# Edits to a nanobody designed against a *Mailhella* GlcG/HbpS family heme-binding protein

Target sequence, possibly a single domain of the protein: MVDVTLYHSIRNILNSLDELAADGAPVCLAIMHNDGALAALLRMPGVPGRIEHMAKGKAYTSVKMGCTTSALHDRLVRENITLADFMDPGMTSMPGGVPLIDKEGGILLGIGVSGRTAAEDEVLALRIRDMLQNDLNK

Starting nanobody, numbered sequentially along the chain: EVQLVESGGGVVQPGGSLRLSCVASRILFSLHYMAWYRQTPGNQRDWLATITSNGDTYYADSVKGRFTVSRDNAKNTVYLQMNSLRPEDTALYYCRDLDTAYWGQGTLVTVSS

All structures and binding effects described here were inferred by computation rather than measured.

## S53G/Y58R

The first candidate carried S53G/Y58R, both in the binder's CDR2. In the starting design, which served as the initial reference, S53 hydrogen-bonded to target D130, while Y58 lay against target N137 and hydrogen-bonded to it.

For binding to the target, the pair was predicted to be highly detrimental, and the reference was retained. The candidate could not be placed reliably on the target. Glycine lacks serine's hydroxyl and arginine replaces a flat ring with a flexible, charged chain, so either edit might have been responsible.

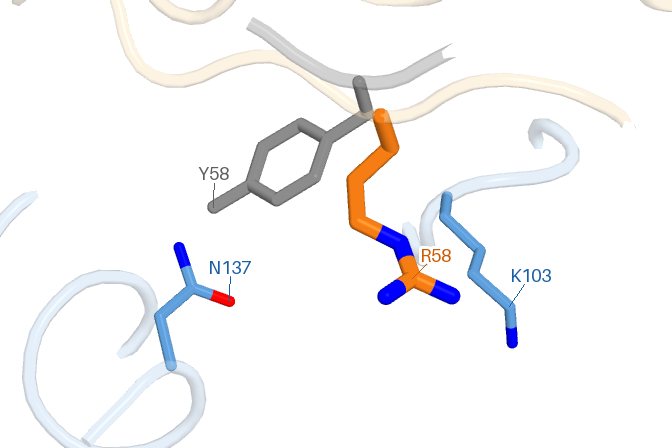
Binder edit Y58R beside target K103 and N137, with the old side chain in gray, the new one in orange and target residues in blue. Only one of the repeated predictions is pictured each time, with dashes for its possible hydrogen bonds; the text counts only contacts that most of the models share.

## Y102F

Y102F removed a hydroxyl from the binder's CDR3, where the tyrosine only grazed target A71, D74 and R78.

The edited binder was expected to bind about as strongly as the reference, and the edit was not kept. F102 made marginal contact with target R78, which also gained a salt bridge from binder E1. The hydroxyl probably contributed little at this peripheral position.

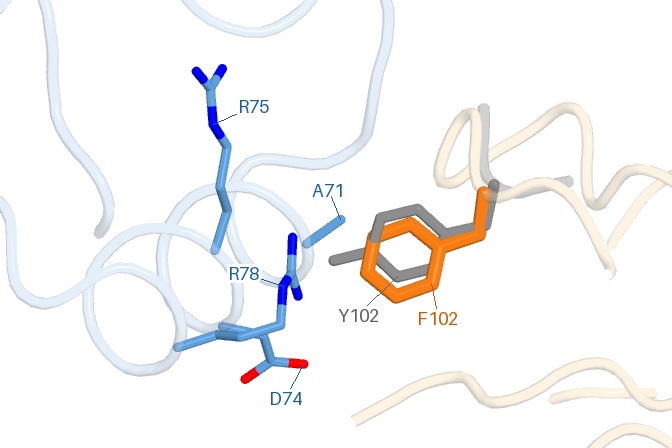
Binder edit Y102F with target A71, D74, R75 and R78.

## T100D

T100D introduced a negative charge into CDR3, at a threonine that rested against A71 on a target helix.

The edit pushed predicted binding sharply downward, left no dependable model of the complex and was discarded. Alanine offers a carboxylate no polar partner, and the acidic target D74 lies a turn further along the helix, so the site may be poorly suited to a negative charge.

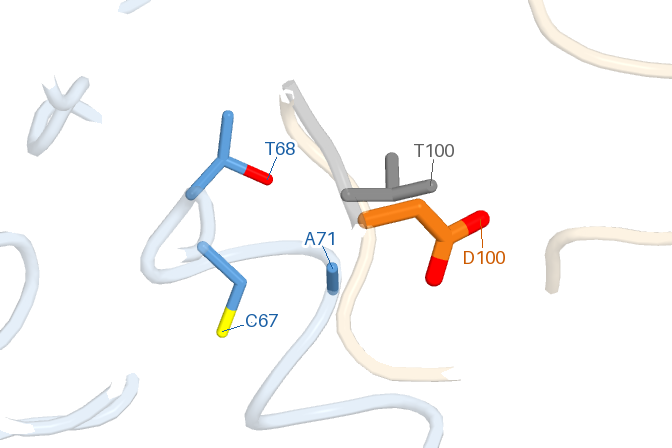
Binder edit T100D with target C67, T68 and A71.

## L98Y/Y102K

L98Y/Y102K changed two CDR3 residues. Binder L98 made hydrophobic contact with I101 on a target strand, and Y102 lay at the fringe of target A71, D74 and R78.

These edits left the nanobody a stronger predicted binder, and the candidate became the reference. Y98 kept the contact with target I101, extended to E104 and G105 in the following loop, and hydrogen-bonded to the backbone of K103 and G105. Binder K102 sat near target R78, an apparently unfavorable pairing of like charges. The tyrosine, which combines a nonpolar ring with a hydrogen-bonding tip, was the likelier source of the gain, although neither edit was tested alone.

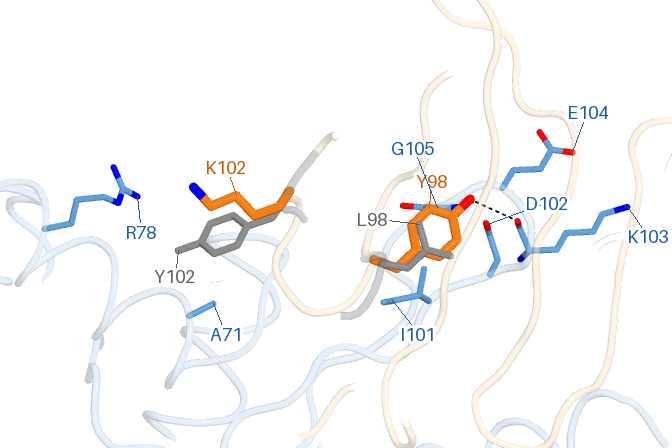
Binder edits L98Y/Y102K with target A71, R78 and I101 through G105.

## Y33F

Y33F removed the hydroxyl of a CDR1 tyrosine that lay against target R129 and Q133 and hydrogen-bonded to D130.

In the prediction, the edit was severely detrimental to binding, and Y33 stayed. No trustworthy binding arrangement emerged. Because phenylalanine preserves the ring, the loss pointed to the hydroxyl, which was probably needed to satisfy this charged stretch of target helix.

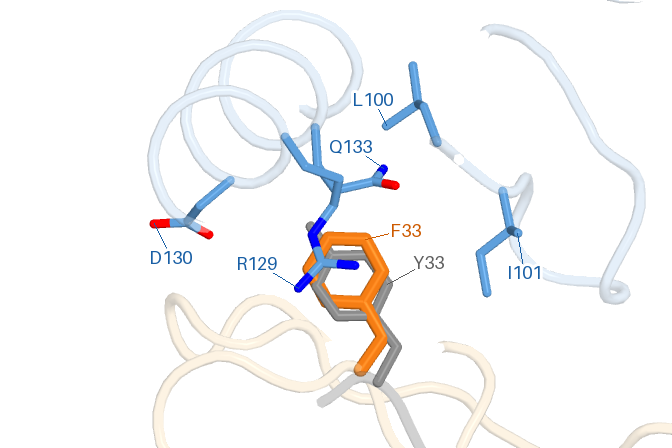
Binder edit Y33F with target L100, I101, R129, D130 and Q133.

## Y58R

Y58R was next examined alone. In the current reference, this CDR2 tyrosine contacted target K103 and N137 and hydrogen-bonded to the latter.

With this edit, the binder was predicted to bind far less strongly, and the reference was unchanged. The candidate's position on the target was uncertain. Arginine probably could not reproduce the ring's fit, and its charge may have been repelled by target K103. This edit could thus have sufficed to explain the S53G/Y58R result, leaving the effect of S53G unknown.

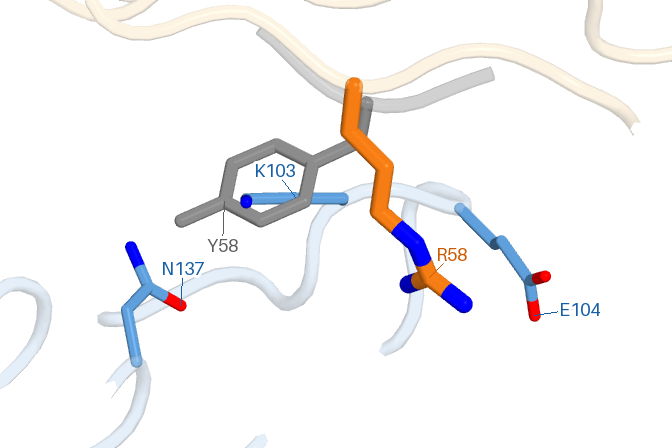
Binder edit Y58R with target K103, E104 and N137.

## Y98R/K102Y

Y98R/K102Y placed arginine at binder position 98 and restored the original tyrosine at 102. Y98 had covered target I101, E104 and G105 and hydrogen-bonded to the loop's backbone, while K102 had been close to target R78.

Together, the edits drove computed binding steeply downward, and neither was adopted. The complex could not be modelled with confidence. Since the starting design had accommodated Y102, the loss of the ring at 98 was the more plausible cause.

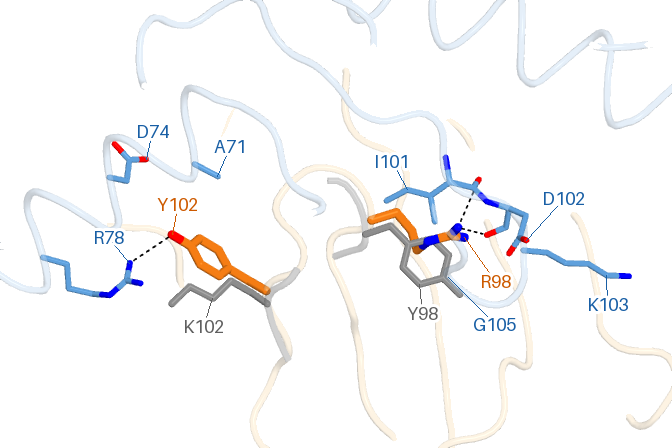
Binder edits Y98R/K102Y with target A71, D74, R78, I101, D102, K103 and G105.

## Y58A/A101P

Y58A/A101P altered both CDR2 and CDR3. Binder Y58 engaged target K103 and N137, whereas binder A101 only brushed G66 and C67 in a target loop.

The combination left a much weaker predicted binder, with no reliable placement, and was set aside. Alanine removed the ring at 58, as arginine had, which suggested that the tyrosine's own contacts mattered there. However, proline restricts the backbone and could also have distorted CDR3.

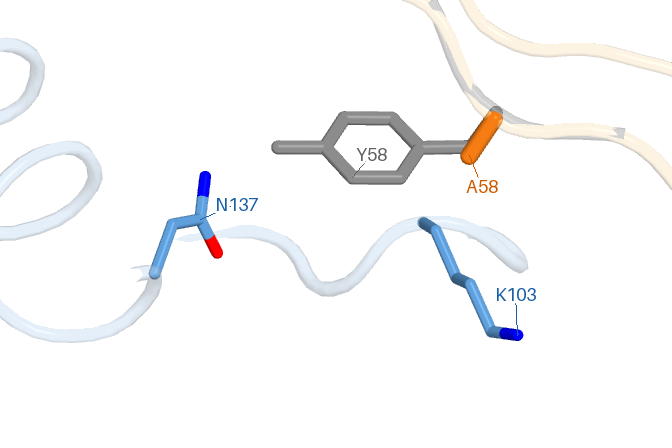
Binder edit Y58A, with the variant laid onto the earlier design's pose, beside target K103 and N137.

## N54G/Y98R

N54G/Y98R replaced a CDR2 asparagine that hydrogen-bonded to target N134, along with the CDR3 tyrosine that spanned target I101 to G105.

The pair was computed to be detrimental to binding and was not carried forward. G54 made no consistent contact. R98 still lay against target I101, but hydrogen-bonded to the backbone of I101 and D102 in place of K103 and G105. Binder Y37 lost its bond to the backbone of target E104, while binder L31 and H32 gained contacts with target V123 and L126, respectively.

Arginine could therefore be accommodated at 98 in this background, though apparently with a poorer hold on the loop. Its effect could not be separated from that of N54G.

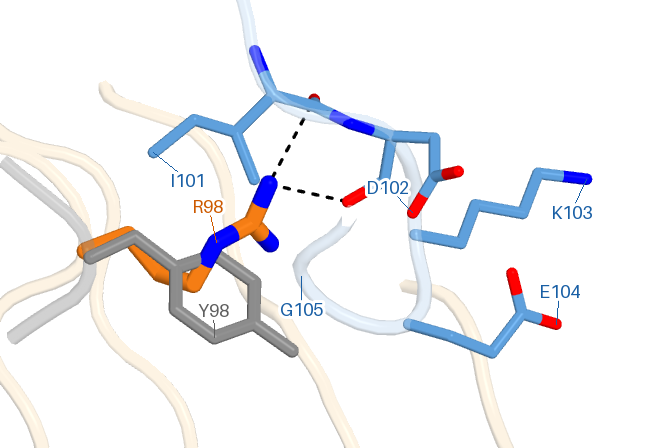
Binder edit Y98R with target I101 through G105.

## L28Y/T50V

L28Y/T50V enlarged a CDR1 leucine that rested against target E122 and removed the hydroxyl of a CDR2 threonine. That residue, binder T50, contacted target K103 and hydrogen-bonded to its backbone.

The candidate was expected to bind much less strongly, so the reference stood. No convincing complex was obtained. Valine resembles threonine in shape but has no side-chain hydrogen-bonding group, and tyrosine may have been too bulky at 28; either explanation remained possible.

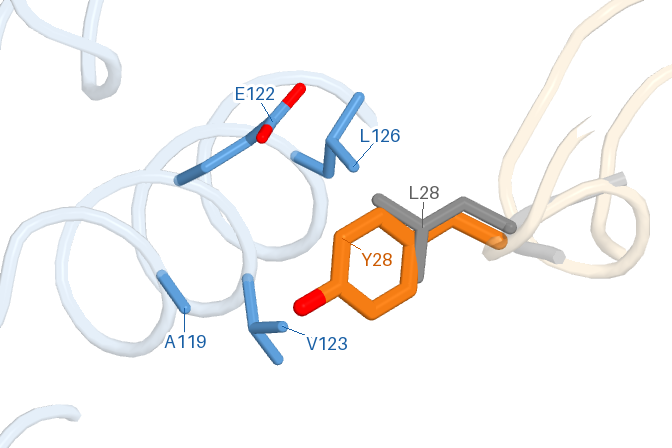
Binder edit L28Y with target A119, E122, V123 and L126.

## T52Y

T52Y put a large aromatic side chain in CDR2, where the binder's threonine had no persistent contact with the target.

The edit pushed predicted binding strongly upward, and this candidate became the reference. Y52 lay against target K103 and Q133, hydrogen-bonding to the backbone of the former and also to the latter. Binder Y33 gained a hydrogen bond to target R129, although binder Y98 lost its contact with target E104. The tyrosine probably filled space that threonine could not reach, bridging the target's loop and helix.

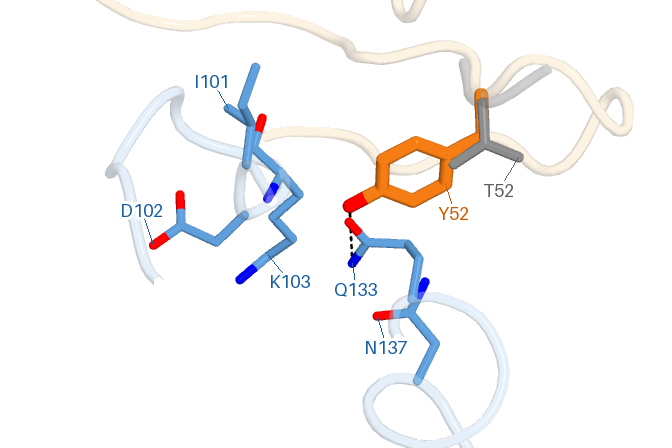
Binder edit T52Y with target I101, D102, K103, Q133 and N137.

## L31Y

L31Y replaced a CDR1 leucine that sat against target L126 and hydrogen-bonded through its backbone to target R129.

The edit left the nanobody a stronger binder in the prediction and was incorporated into the reference. Y31 made the same contacts as the leucine, so these did not explain the gain. The broader ring may have covered the helix surface more fully.

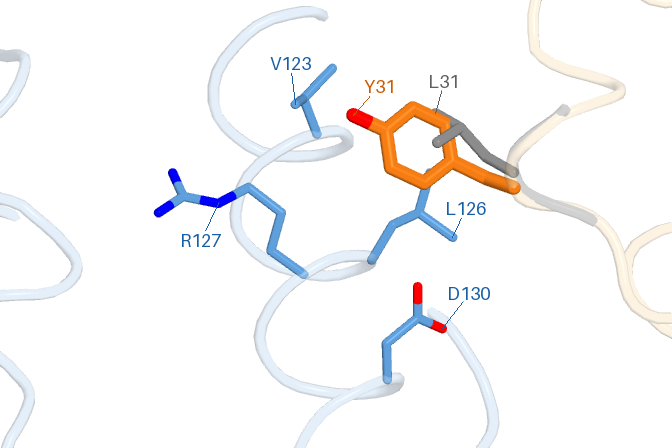
Binder edit L31Y with target V123, L126, R127 and D130.

## D99R

D99R reversed a charge in CDR3. Binder D99 formed a salt bridge with target R129, lay against target T68 and shared a backbone-to-backbone hydrogen bond with it.

For binding, the reversal was predicted to be very detrimental, and D99 was retained. The candidate had no well-supported position on the target. The edit probably turned attraction to target R129 into repulsion, and the longer side chain may also have disturbed the backbone pairing.

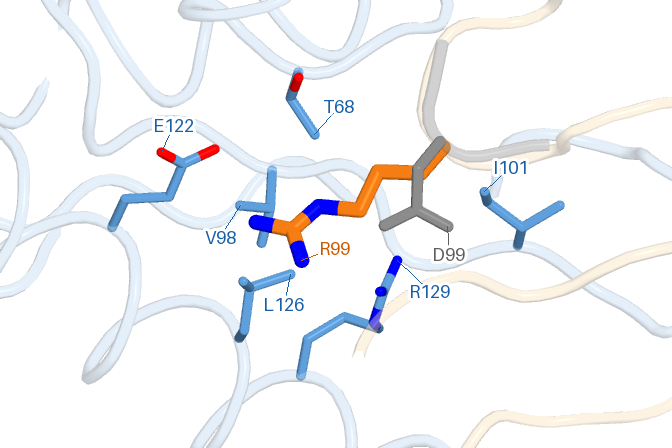
Binder edit D99R, with the variant laid onto the earlier design's pose, beside target T68, V98, I101, E122, L126 and R129.

## Y98D

Y98D introduced a short acidic residue into CDR3. By this stage, binder Y98 contacted target I101, K103 and G105 and hydrogen-bonded to the backbone of the latter two.

So edited, the binder was predicted to bind far less strongly, and the tyrosine was kept. The modelled complex was unreliable. Aspartate offers little nonpolar surface to target I101 and would bring negative charge near target D102 and E104. Taken with the leucine and arginine variants, this suggested a preference for a large, uncharged side chain.

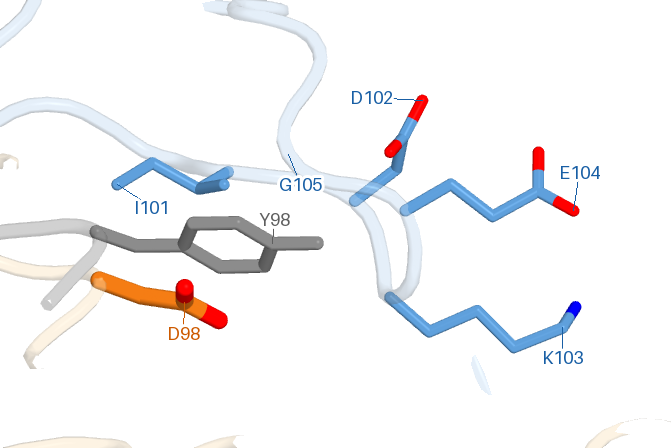
Binder edit Y98D with target I101 through G105.

## Y52N

Y52N shortened the CDR2 residue that now touched target K103, Q133 and N137 and hydrogen-bonded to Q133 and the K103 backbone.

The edit moved computed binding downward and was not adopted. N52 only skimmed target Q133 and N137, although binder Y98 regained contact with target E104. Like the original threonine, asparagine was polar but apparently too short to span the gap, indicating that reach mattered here.

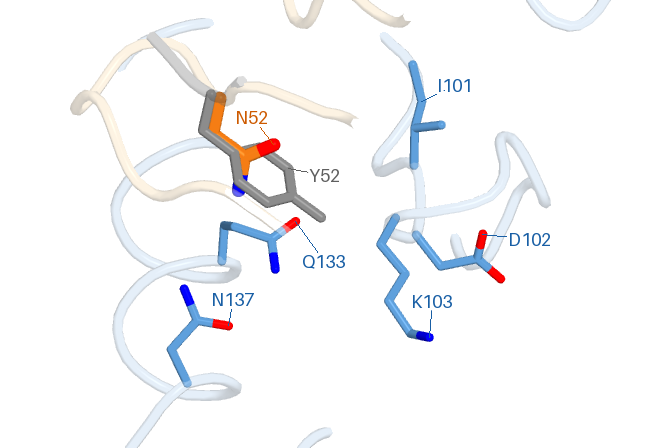
Binder edit Y52N with target I101, D102, K103, Q133 and N137.

## S53Y/N54S

S53Y/N54S changed adjacent CDR2 residues that hydrogen-bonded to the same target helix, S53 to D130 and N54 to N134.

The pair left a far weaker predicted binder, and the reference was retained. Y53 lay against target D130 without hydrogen-bonding to it, and S54 made only glancing contact with target D130 and N134. Tyrosine was probably too long and serine too short to preserve the original bonds, though their separate costs were unknown.

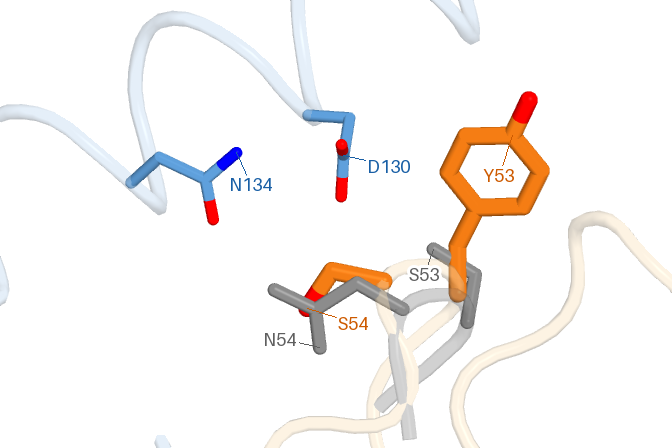
Binder edits S53Y/N54S with target D130 and N134.

## The resulting design and the target's preferences

The best design overall carried L31Y/T52Y/L98Y/Y102K. It was predicted to bind far more strongly than the starting nanobody, and its interface was modelled with confidence.

Final sequence: EVQLVESGGGVVQPGGSLRLSCVASRILFSYHYMAWYRQTPGNQRDWLATIYSNGDTYYADSVKGRFTVSRDNAKNTVYLQMNSLRPEDTALYYCRDYDTAKWGQGTLVTVSS

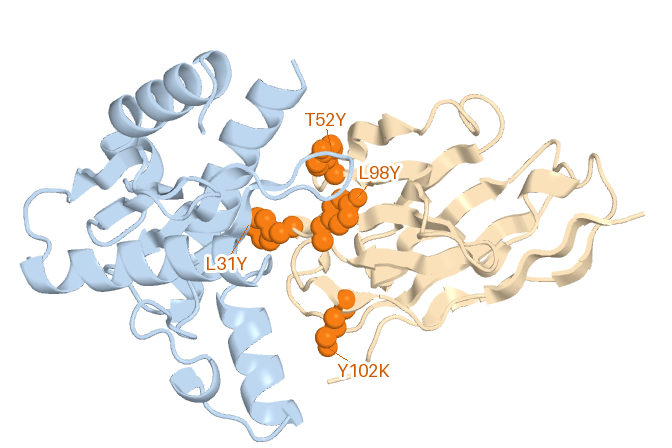
The final complex, with the target in pale blue, the binder in pale orange and side chains that differ from the start as orange spheres.

The predictions favored a binder that held both the target's I101–G105 segment and its E122–N137 helical surface. Tyrosine suited binder positions 52 and 98, apparently because it could cover surface while reaching the loop's backbone, to which binder Y37, W47 and T50 also hydrogen-bonded. Along the helix, the predictions favored tyrosine at 31 against target L126, a hydroxyl-bearing ring at 33 near target R129 and D130, and tyrosine at 58 between target K103 and N137. They also supported an acidic residue at 99 opposite target R129 and, less directly, the compact polar pair S53 and N54 facing target D130 and N134.

At the periphery, binder E1 and R26 formed salt bridges with target R78 and D74, respectively, and binder position 102 appeared tolerant of change. The predictions argued against positive charge at binder positions 58 and 99, negative charge at 98 and 100, a short side chain at 52 and removal of the hydroxyl at 33. Arginine at 98 and the edits at 28, 50, 53, 54 and 101 appeared only in unfavorable pairs, so their individual effects remained unresolved.